# Substitutions in a helical minibinder against an Acidihalobacter DUF4123 protein

The binder covers a surface built around one helix of its target, a DUF4123 domain-containing protein from Acidihalobacter. A proline-rich loop lies toward one end of this surface, and a short helix, strands and a loop with leucine and tyrosine side chains lie toward the other. Charged residues are scattered among the nonpolar patches.

Target sequence: MSDPLADLERLASTHPADALLLIAPADHPLSRRLAASGIRPCADARRLLDHPPPRRYPLVLIAGSLETLSRTAGERLIAALRDIHADTLYCLVDADTWPAPDMAALGLRAVGVYPRAAGRLALYHFDLYDYKRTPDWLNARFWAHPERWDKTRW

Starting binder sequence: SLVEKLERAYEQFREDFLELRDLVRRDPSLTRAEIIDRFIGIRANLFKVFGEVELKRGGAFSEELERRIDEVWRRYVDIRRESIALLQ

Structure prediction before any mutation:
Amino acid sequence: MSDPLADLERLASTHPADALLLIAPADHPLSRRLAASGIRPCADARRLLDHPPPRRYPLVLIAGSLETLSRTAGERLIAALRDIHADTLYCLVDADTWPAPDMAALGLRAVGVYPRAAGRLALYHFDLYDYKRTPDWLNARFWAHPERWDKTRW
Amino acid sequence: SLVEKLERAYEQFREDFLELRDLVRRDPSLTRAEIIDRFIGIRANLFKVFGEVELKRGGAFSEELERRIDEVWRRYVDIRRESIALLQ
């Protein structure tokens, strides 16, 4: 069974801790997993709108945070990260609250969907240099059998 | 026509950016947060159209149209780089 936290932890391990901004509640499972790597989350996403980071990050991860913001505040946060602060951005979020067309209008693509007992999580991605494709490292995990994908096109 | 819509959205965004850049240079009272908020505001329509393009990908565009889409993206990336430089 695919696990978004394991996928994101693996992604984070390819970056130095100081190259990564994590936006998530402190008690979020992703925050707990990444703590051993010295990564401290920004637990108050709304404050980033008022006090923008003074730097850019090669990698920004958002989890469990967009659901706590108004739609307008969440859209502003994503746009600021996309336009100014992130080279690569991943958002793990409830797919019913933030569906793929809304995220596409913000420049993000759905690159994974993860079933849960109640609803679905979706992983959305923005990359400055290749906005139109799924990352190779992630694509192999979610599209495990290309031949089954072809069969479903009948 | 969708690619033409994208190109027009880019040109409107470019004009808005030039005006905003001039404002930022002449008005020292704007805070970093205010400047960022205005930068993201002028991009909203362009990204809505990029989203429409993304939802139709998967063979809907010829090689020439894909090249035009990629060129709009490249030009956006250049302005993004300039926006970041203005904040430093």

The 88-residue binder meets this surface with its second and third helices. Each mutant is compared with the baseline, the best design up to that point. All structures here are predictions, and every effect on binding is computed from them rather than measured.

## Y76F

Y76F underperforms in silico. Tyr76, on the binder's third helix, hydrogen-bonds to target Asp83. Phenylalanine keeps the ring but lacks the hydroxyl, and it only grazes the aspartate. The likely cost is the loss of a polar partner for a carboxylate within the interface. Tyr76 stays.

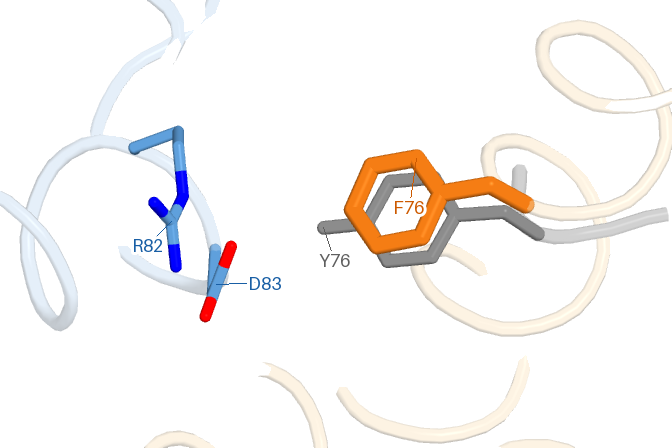
Y76F beside target Arg82 and Asp83, with the old side chain in gray, the new one in orange and target residues in blue. Throughout, dashed lines are the polar contacts of just the one model drawn; the description keeps to bonds found in a majority of the models.

## L87F

With L87F, predicted binding is sharply reduced. Leu87, near the end of the binder's third helix, makes a nonpolar contact with target Ile84. The phenylalanine mutant yields no reliable model of the complex, so its contacts cannot be read. A broad, rigid ring may fit this spot less well than a branched aliphatic chain.

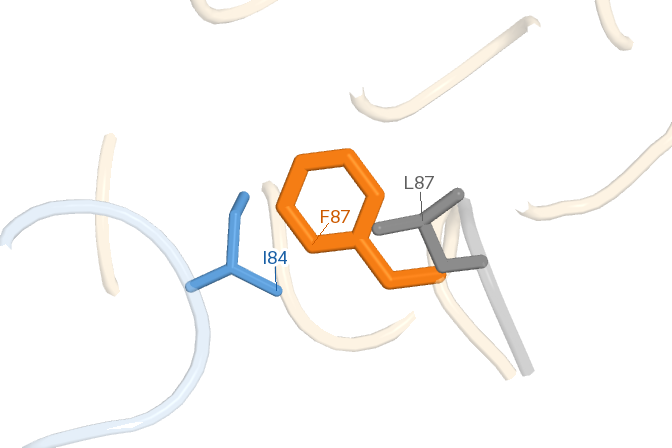
L87F next to target Ile84.

## I40R

I40R underperforms by a wide margin in silico. Binder Ile40, in the second helix, lies against Arg76, Ala79, Ala80 and Asp83 of the target's central helix. With arginine, the binder cannot be placed with confidence. The two alanines offer a shallow nonpolar seat that probably suits a compact residue better than a long, charged one.

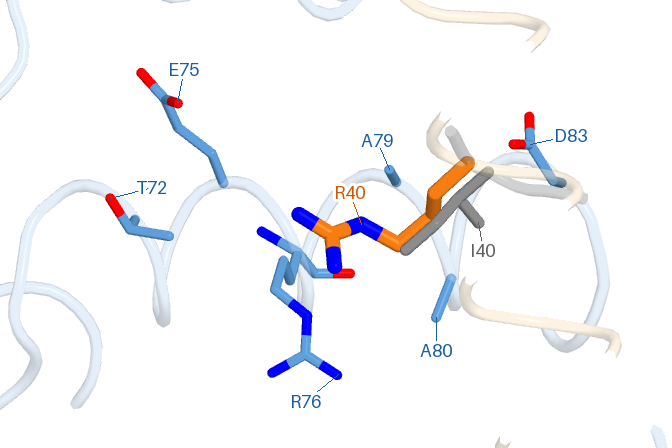
I40R laid onto the earlier design's pose, with target Arg76, Ala79, Ala80 and Asp83 among the residues drawn.

## L55I

Predicted binding falls steeply with L55I. Leu55, late in the binder's second helix, rests on target Ala104, whereas isoleucine hardly reaches it. The two residues are isomers, but isoleucine branches closer to the backbone. That difference in shape plausibly withdraws nonpolar surface from a small target side chain that cannot extend to meet it.

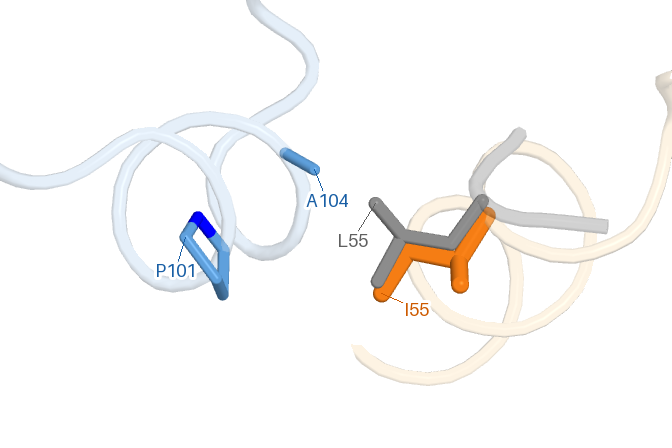
L55I near target Pro101 and Ala104.

## A33Y

The A33Y mutant strongly underperforms in silico. Ala33, early in the binder's second helix, sets its methyl group against target Pro52 in the proline-rich loop. Tyrosine leaves the binding arrangement uncertain. Its large ring may be more than the space beside this loop can accommodate.

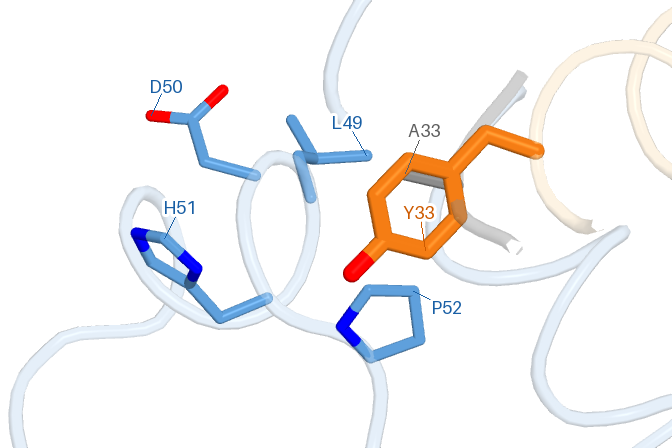
A33Y beside the target stretch from Leu49 to Pro52.

## A33S

For A33S, predicted binding is greatly reduced. Binder Ser33 still touches target Pro52, as the alanine does, so the contacts alone do not explain the drop. A hydroxyl may be poorly suited to the nonpolar proline ring, and serine is also less favorable in a helix. The baseline keeps Ala33.

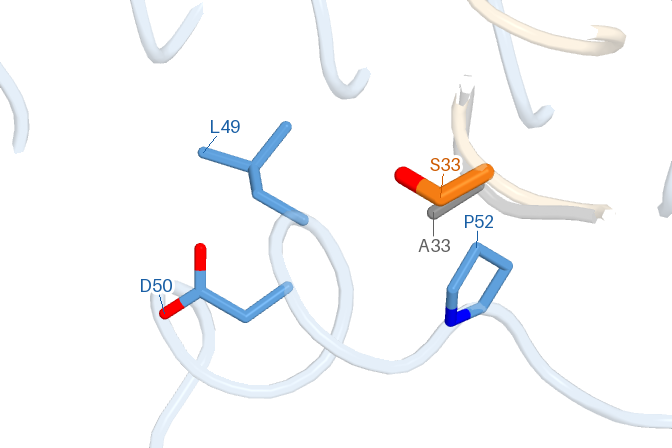
A33S with target Leu49, Asp50 and Pro52.

## R80K

R80K heavily underperforms the baseline in silico. Arg80, on the binder's third helix, hydrogen-bonds to the backbone of target Arg82, Asp83 and Ala86 and lies against Asp83 and Leu128, despite the like charge of target Arg56 nearby. The lysine mutant gives no dependable complex. Positive charge alone therefore seems insufficient, and arginine's flat guanidinium group is probably better shaped to reach several backbone carbonyls at once.

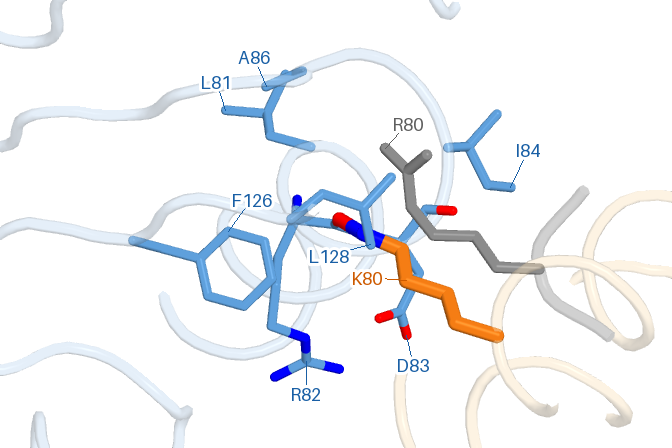
R80K among target residues including Arg82, Asp83, Ala86 and Leu128.

## D70E

D70E outperforms the baseline in silico. Asp70, in the binder's third helix, forms a salt bridge with target Lys132. The longer glutamate touches the lysine without that bridge, and binder Phe50 gains contact with target Tyr131. The benefit may come from a small adjustment that brings these aromatic residues together. Glu70 is carried forward.

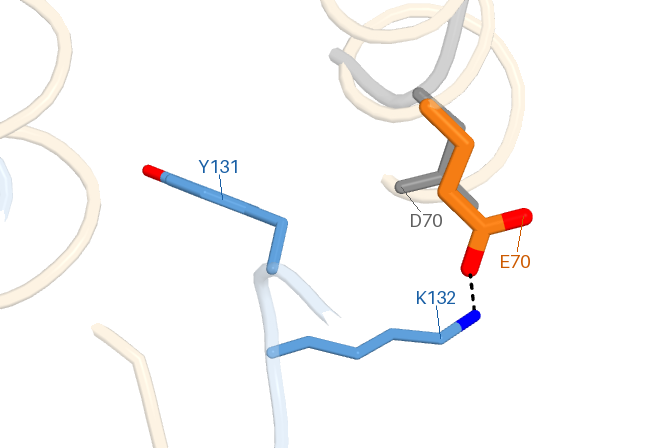
D70E beside target Tyr131 and Lys132.

## R75G

Predicted binding is improved by R75G. Neither arginine nor glycine at this position in the binder's third helix holds a lasting contact with the target. Elsewhere, binder Ile69 replaces Phe50 against target Tyr131, and binder Glu54 loses its close packing with target Arg109. The gain appears indirect, and these contacts do not explain it, particularly since glycine usually destabilizes helices. The baseline now carries D70E/R75G.

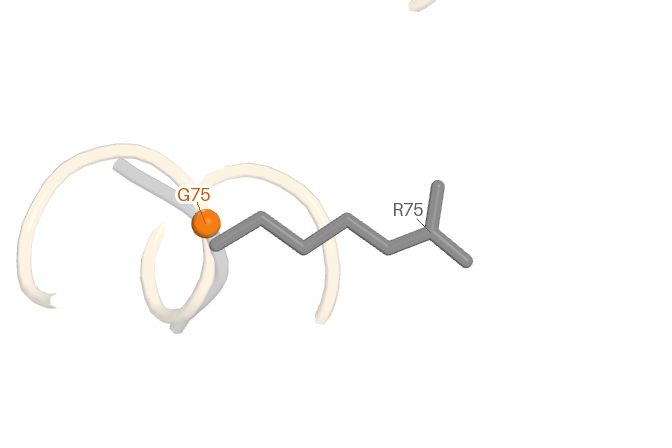
R75G with the old binder laid onto the new pose and no target residue close enough to be drawn.

## I40T

With I40T, predicted binding is essentially unchanged. Binder Thr40 keeps the contacts with target Ala79, Ala80 and Asp83 but gives up Arg76. Binder Ile36 now reaches target Ala80, binder Glu70 forms a salt bridge with target Lys132, and binder Ile69 leaves target Tyr131. Threonine shares isoleucine's branching at the beta carbon, which may preserve the fit. With no clear gain, Ile40 stays.

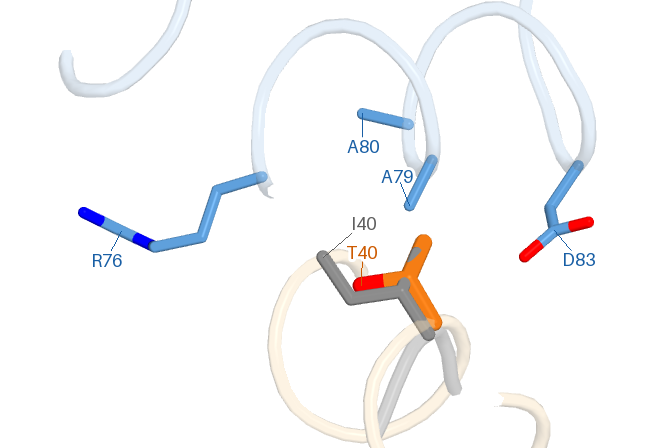
I40T against target Arg76, Ala79, Ala80 and Asp83.

## I40L

I40L underperforms severely in silico. Where binder Ile40 sits over target Ala79 and Ala80, leucine produces no trustworthy binding arrangement. Leucine matches isoleucine in size and nonpolar character, yet the more polar threonine is the one tolerated. Together with the arginine result, this suggests that the site selects for a compact, beta-branched shape.

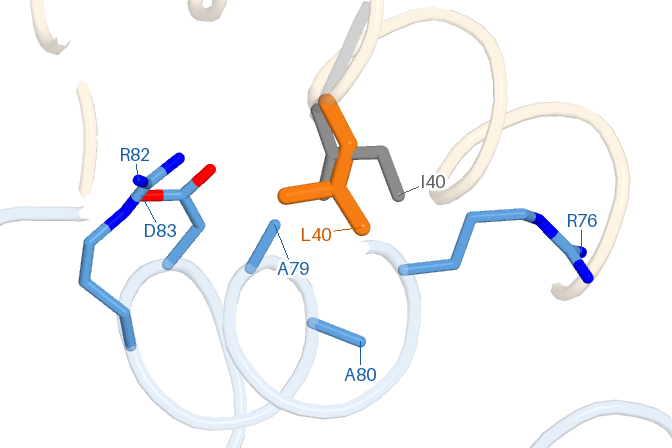
I40L laid onto the earlier design's pose, near target Arg76, Ala79, Ala80, Arg82 and Asp83.

## W73L

Predicted binding is much reduced by W73L. Trp73, in the binder's third helix, lies against target Phe126, Leu128 and Tyr131 and hydrogen-bonds to the Leu128 backbone. Leucine touches Leu128 and Tyr129 but loses Phe126, Tyr131 and the hydrogen bond. Binder Ile69, Val77 and Ile84 also lose their contacts with target Tyr131, Leu128 and Ile84, respectively. An aromatic ring bearing a hydrogen-bond donor seems to help seat the whole helix.

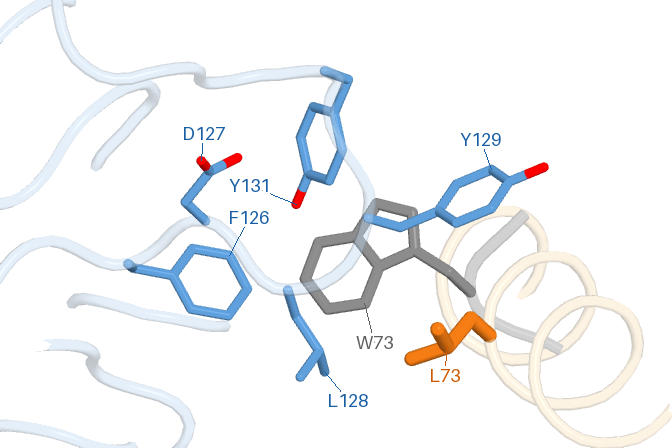
W73L beside target residues including Phe126, Leu128, Tyr129 and Tyr131.

## R80S

The R80S mutant underperforms in silico. Binder Ser80 still touches target Leu128, but arginine's backbone hydrogen bonds are gone and the binder shifts. Binder Phe47, Tyr76 and Val77 pick up target Phe126, Leu128 and Tyr129, respectively, while binder Arg32 loses target Pro54 and binder Ile40 loses target Arg76 and Asp83. The new contacts may partly compensate, which could be why the penalty is milder than with lysine. Arg80 stays.

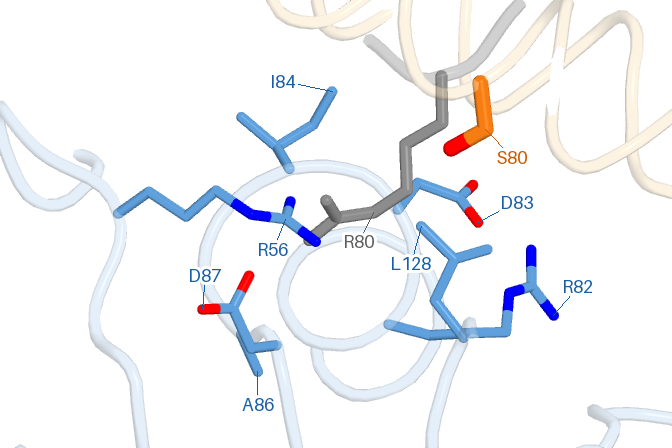
R80S with target residues including Arg56, Arg82, Asp83, Ala86 and Leu128.

## L87E

L87E brings a large reduction in predicted binding. Glutamate replaces the binder leucine that covers target Ile84, and the modelled complex becomes unreliable. A carboxylate is a poor partner for an aliphatic side chain. Since phenylalanine also fares badly, the position probably depends on leucine's shape as well as its nonpolar character.

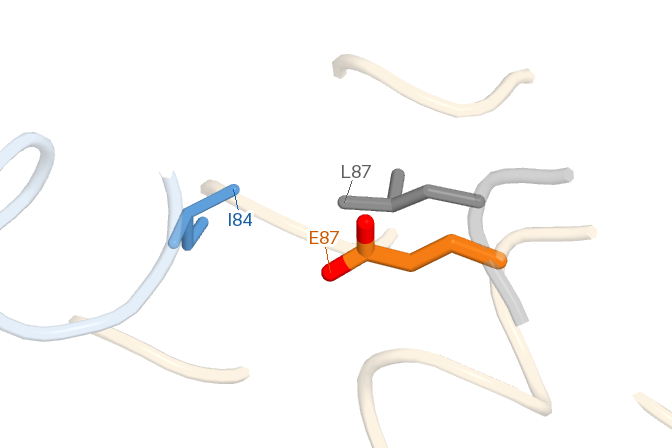
L87E next to target Ile84.

## E63K

E63K leaves predicted binding about the same. The substitution reverses a charge early in the binder's third helix, where neither residue keeps a persistent contact with the target. That lack of a partner probably explains the indifference. Glu63 is retained.

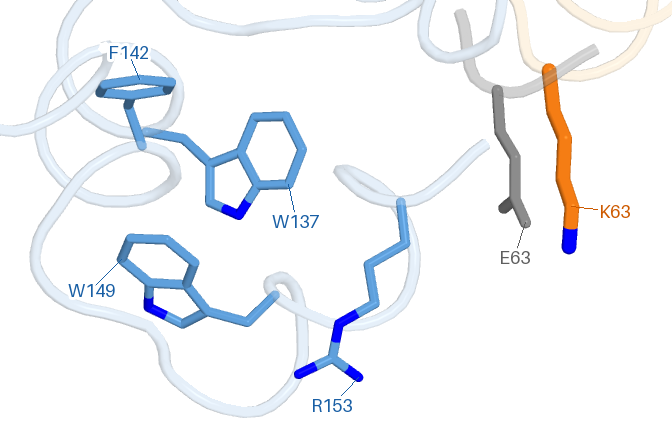
E63K with target Trp137, Phe142, Trp149 and Arg153.

## R43S

R43S outperforms the baseline in silico. Arg43, in the binder's second helix, lies against target Asp83 and forms a salt bridge with it. Serine instead hydrogen-bonds to target Arg82 and Asp83. Binder Ile36, Phe39 and Phe47 also gain contacts with target Ala80, Asp83 and Leu106, respectively. The smaller residue may let the helix settle closer while still giving the aspartate a polar partner. Ser43 joins the baseline.

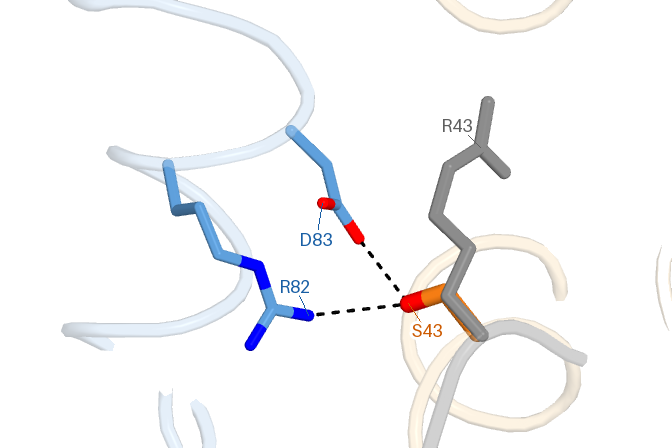
R43S beside target Arg82 and Asp83.

## A33I

Predicted binding holds roughly level with A33I. Binder Ile33 keeps alanine's contact with target Pro52 and adds Asp50, while binder Ile36 loses target Ala80. The position evidently has room for more than a methyl group. Given the serine and tyrosine results, it seems to prefer an aliphatic side chain of small to moderate size. Ala33 stays.

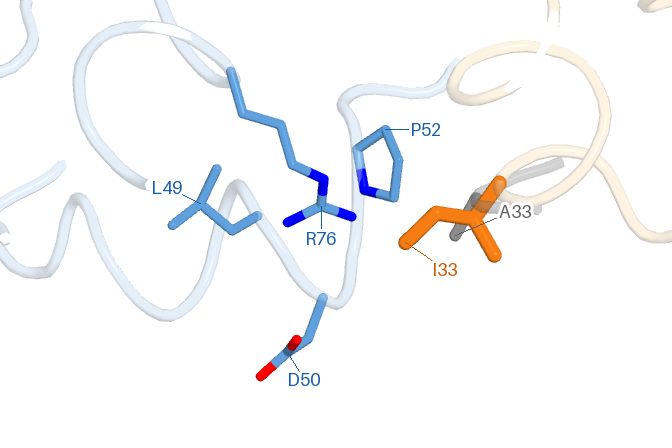
A33I near target Leu49, Asp50, Pro52 and Arg76.

## W73Y

W73Y performs on a par with the baseline in silico. Binder Tyr73 preserves the hydrogen bond to the backbone of target Leu128 and the contacts with Leu128 and Tyr131. It loses Phe126, and binder Ile36 leaves target Ala80. Unlike leucine, tyrosine supplies both a ring and a donor, which probably accounts for its tolerance, although these mutants do not separate the two features. Trp73 is kept.

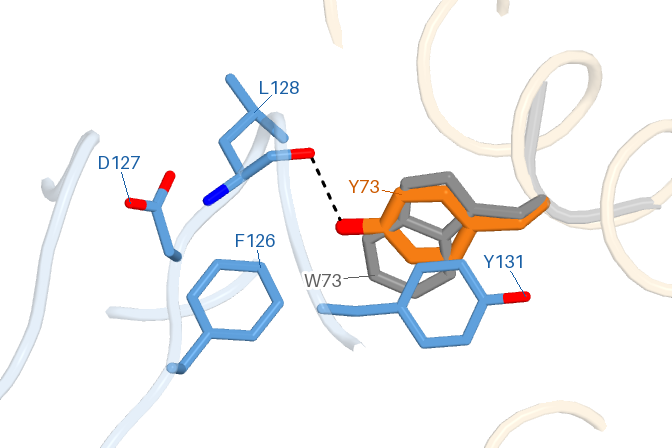
W73Y beside target Phe126, Asp127, Leu128 and Tyr131.

## The final design

The best design overall is R43S/D70E/R75G. It far outperforms the starting binder in silico, and its interface is predicted with confidence. Of the substituted residues, only Ser43 holds steady contacts with the target in this model.

Final binder sequence: SLVEKLERAYEQFREDFLELRDLVRRDPSLTRAEIIDRFIGISANLFKVFGEVELKRGGAFSEELERRIEEVWRGYVDIRRESIALLQ

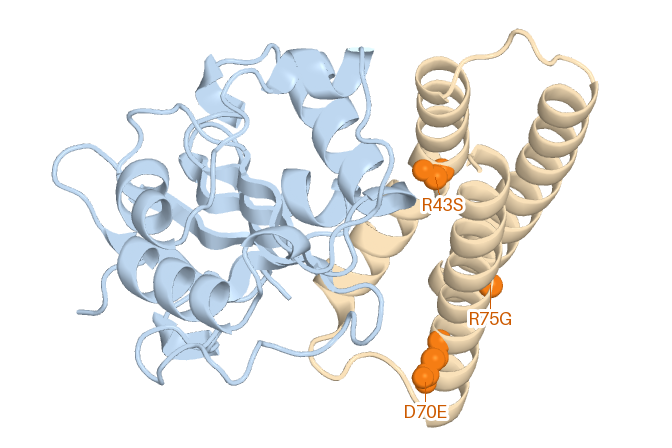
The final complex, with the target in pale blue, the binder in pale orange and the side chains that differ from the start as orange spheres.

## What this target wants from a binder

Around target Asp83, the predictions favor well-placed hydrogen bonds. Binder position 80 does best with arginine reaching the target backbone, position 76 with tyrosine's hydroxyl, and position 43 with a small serine in place of arginine. Salt bridges are not always the better choice, since two of the retained substitutions give one up.

At target Leu128 and Tyr131, the models favor an aromatic donor at binder position 73, either tryptophan or tyrosine. The other nonpolar sites appear selective for shape. Position 40 takes beta-branched isoleucine or threonine over target Ala79 and Ala80, and position 33 takes alanine or isoleucine against target Pro52. Leucine is preferred at position 55, facing target Ala104, and at position 87, facing target Ile84. Binder Arg32, Ile36, Asp37, Phe47, Glu54, Val77 and Ile84 also contribute contacts, but their preferences are untested.

The predictions argue against serine or tyrosine at binder position 33, arginine or leucine at 40, and phenylalanine or glutamate at 87. They also disfavor the seemingly conservative L55I, Y76F and R80K, along with W73L and R80S. On this surface, similar charge or similar hydrophobicity is a weak guide to predicted binding unless the side chain also keeps the shape and hydrogen bonds that suit its site.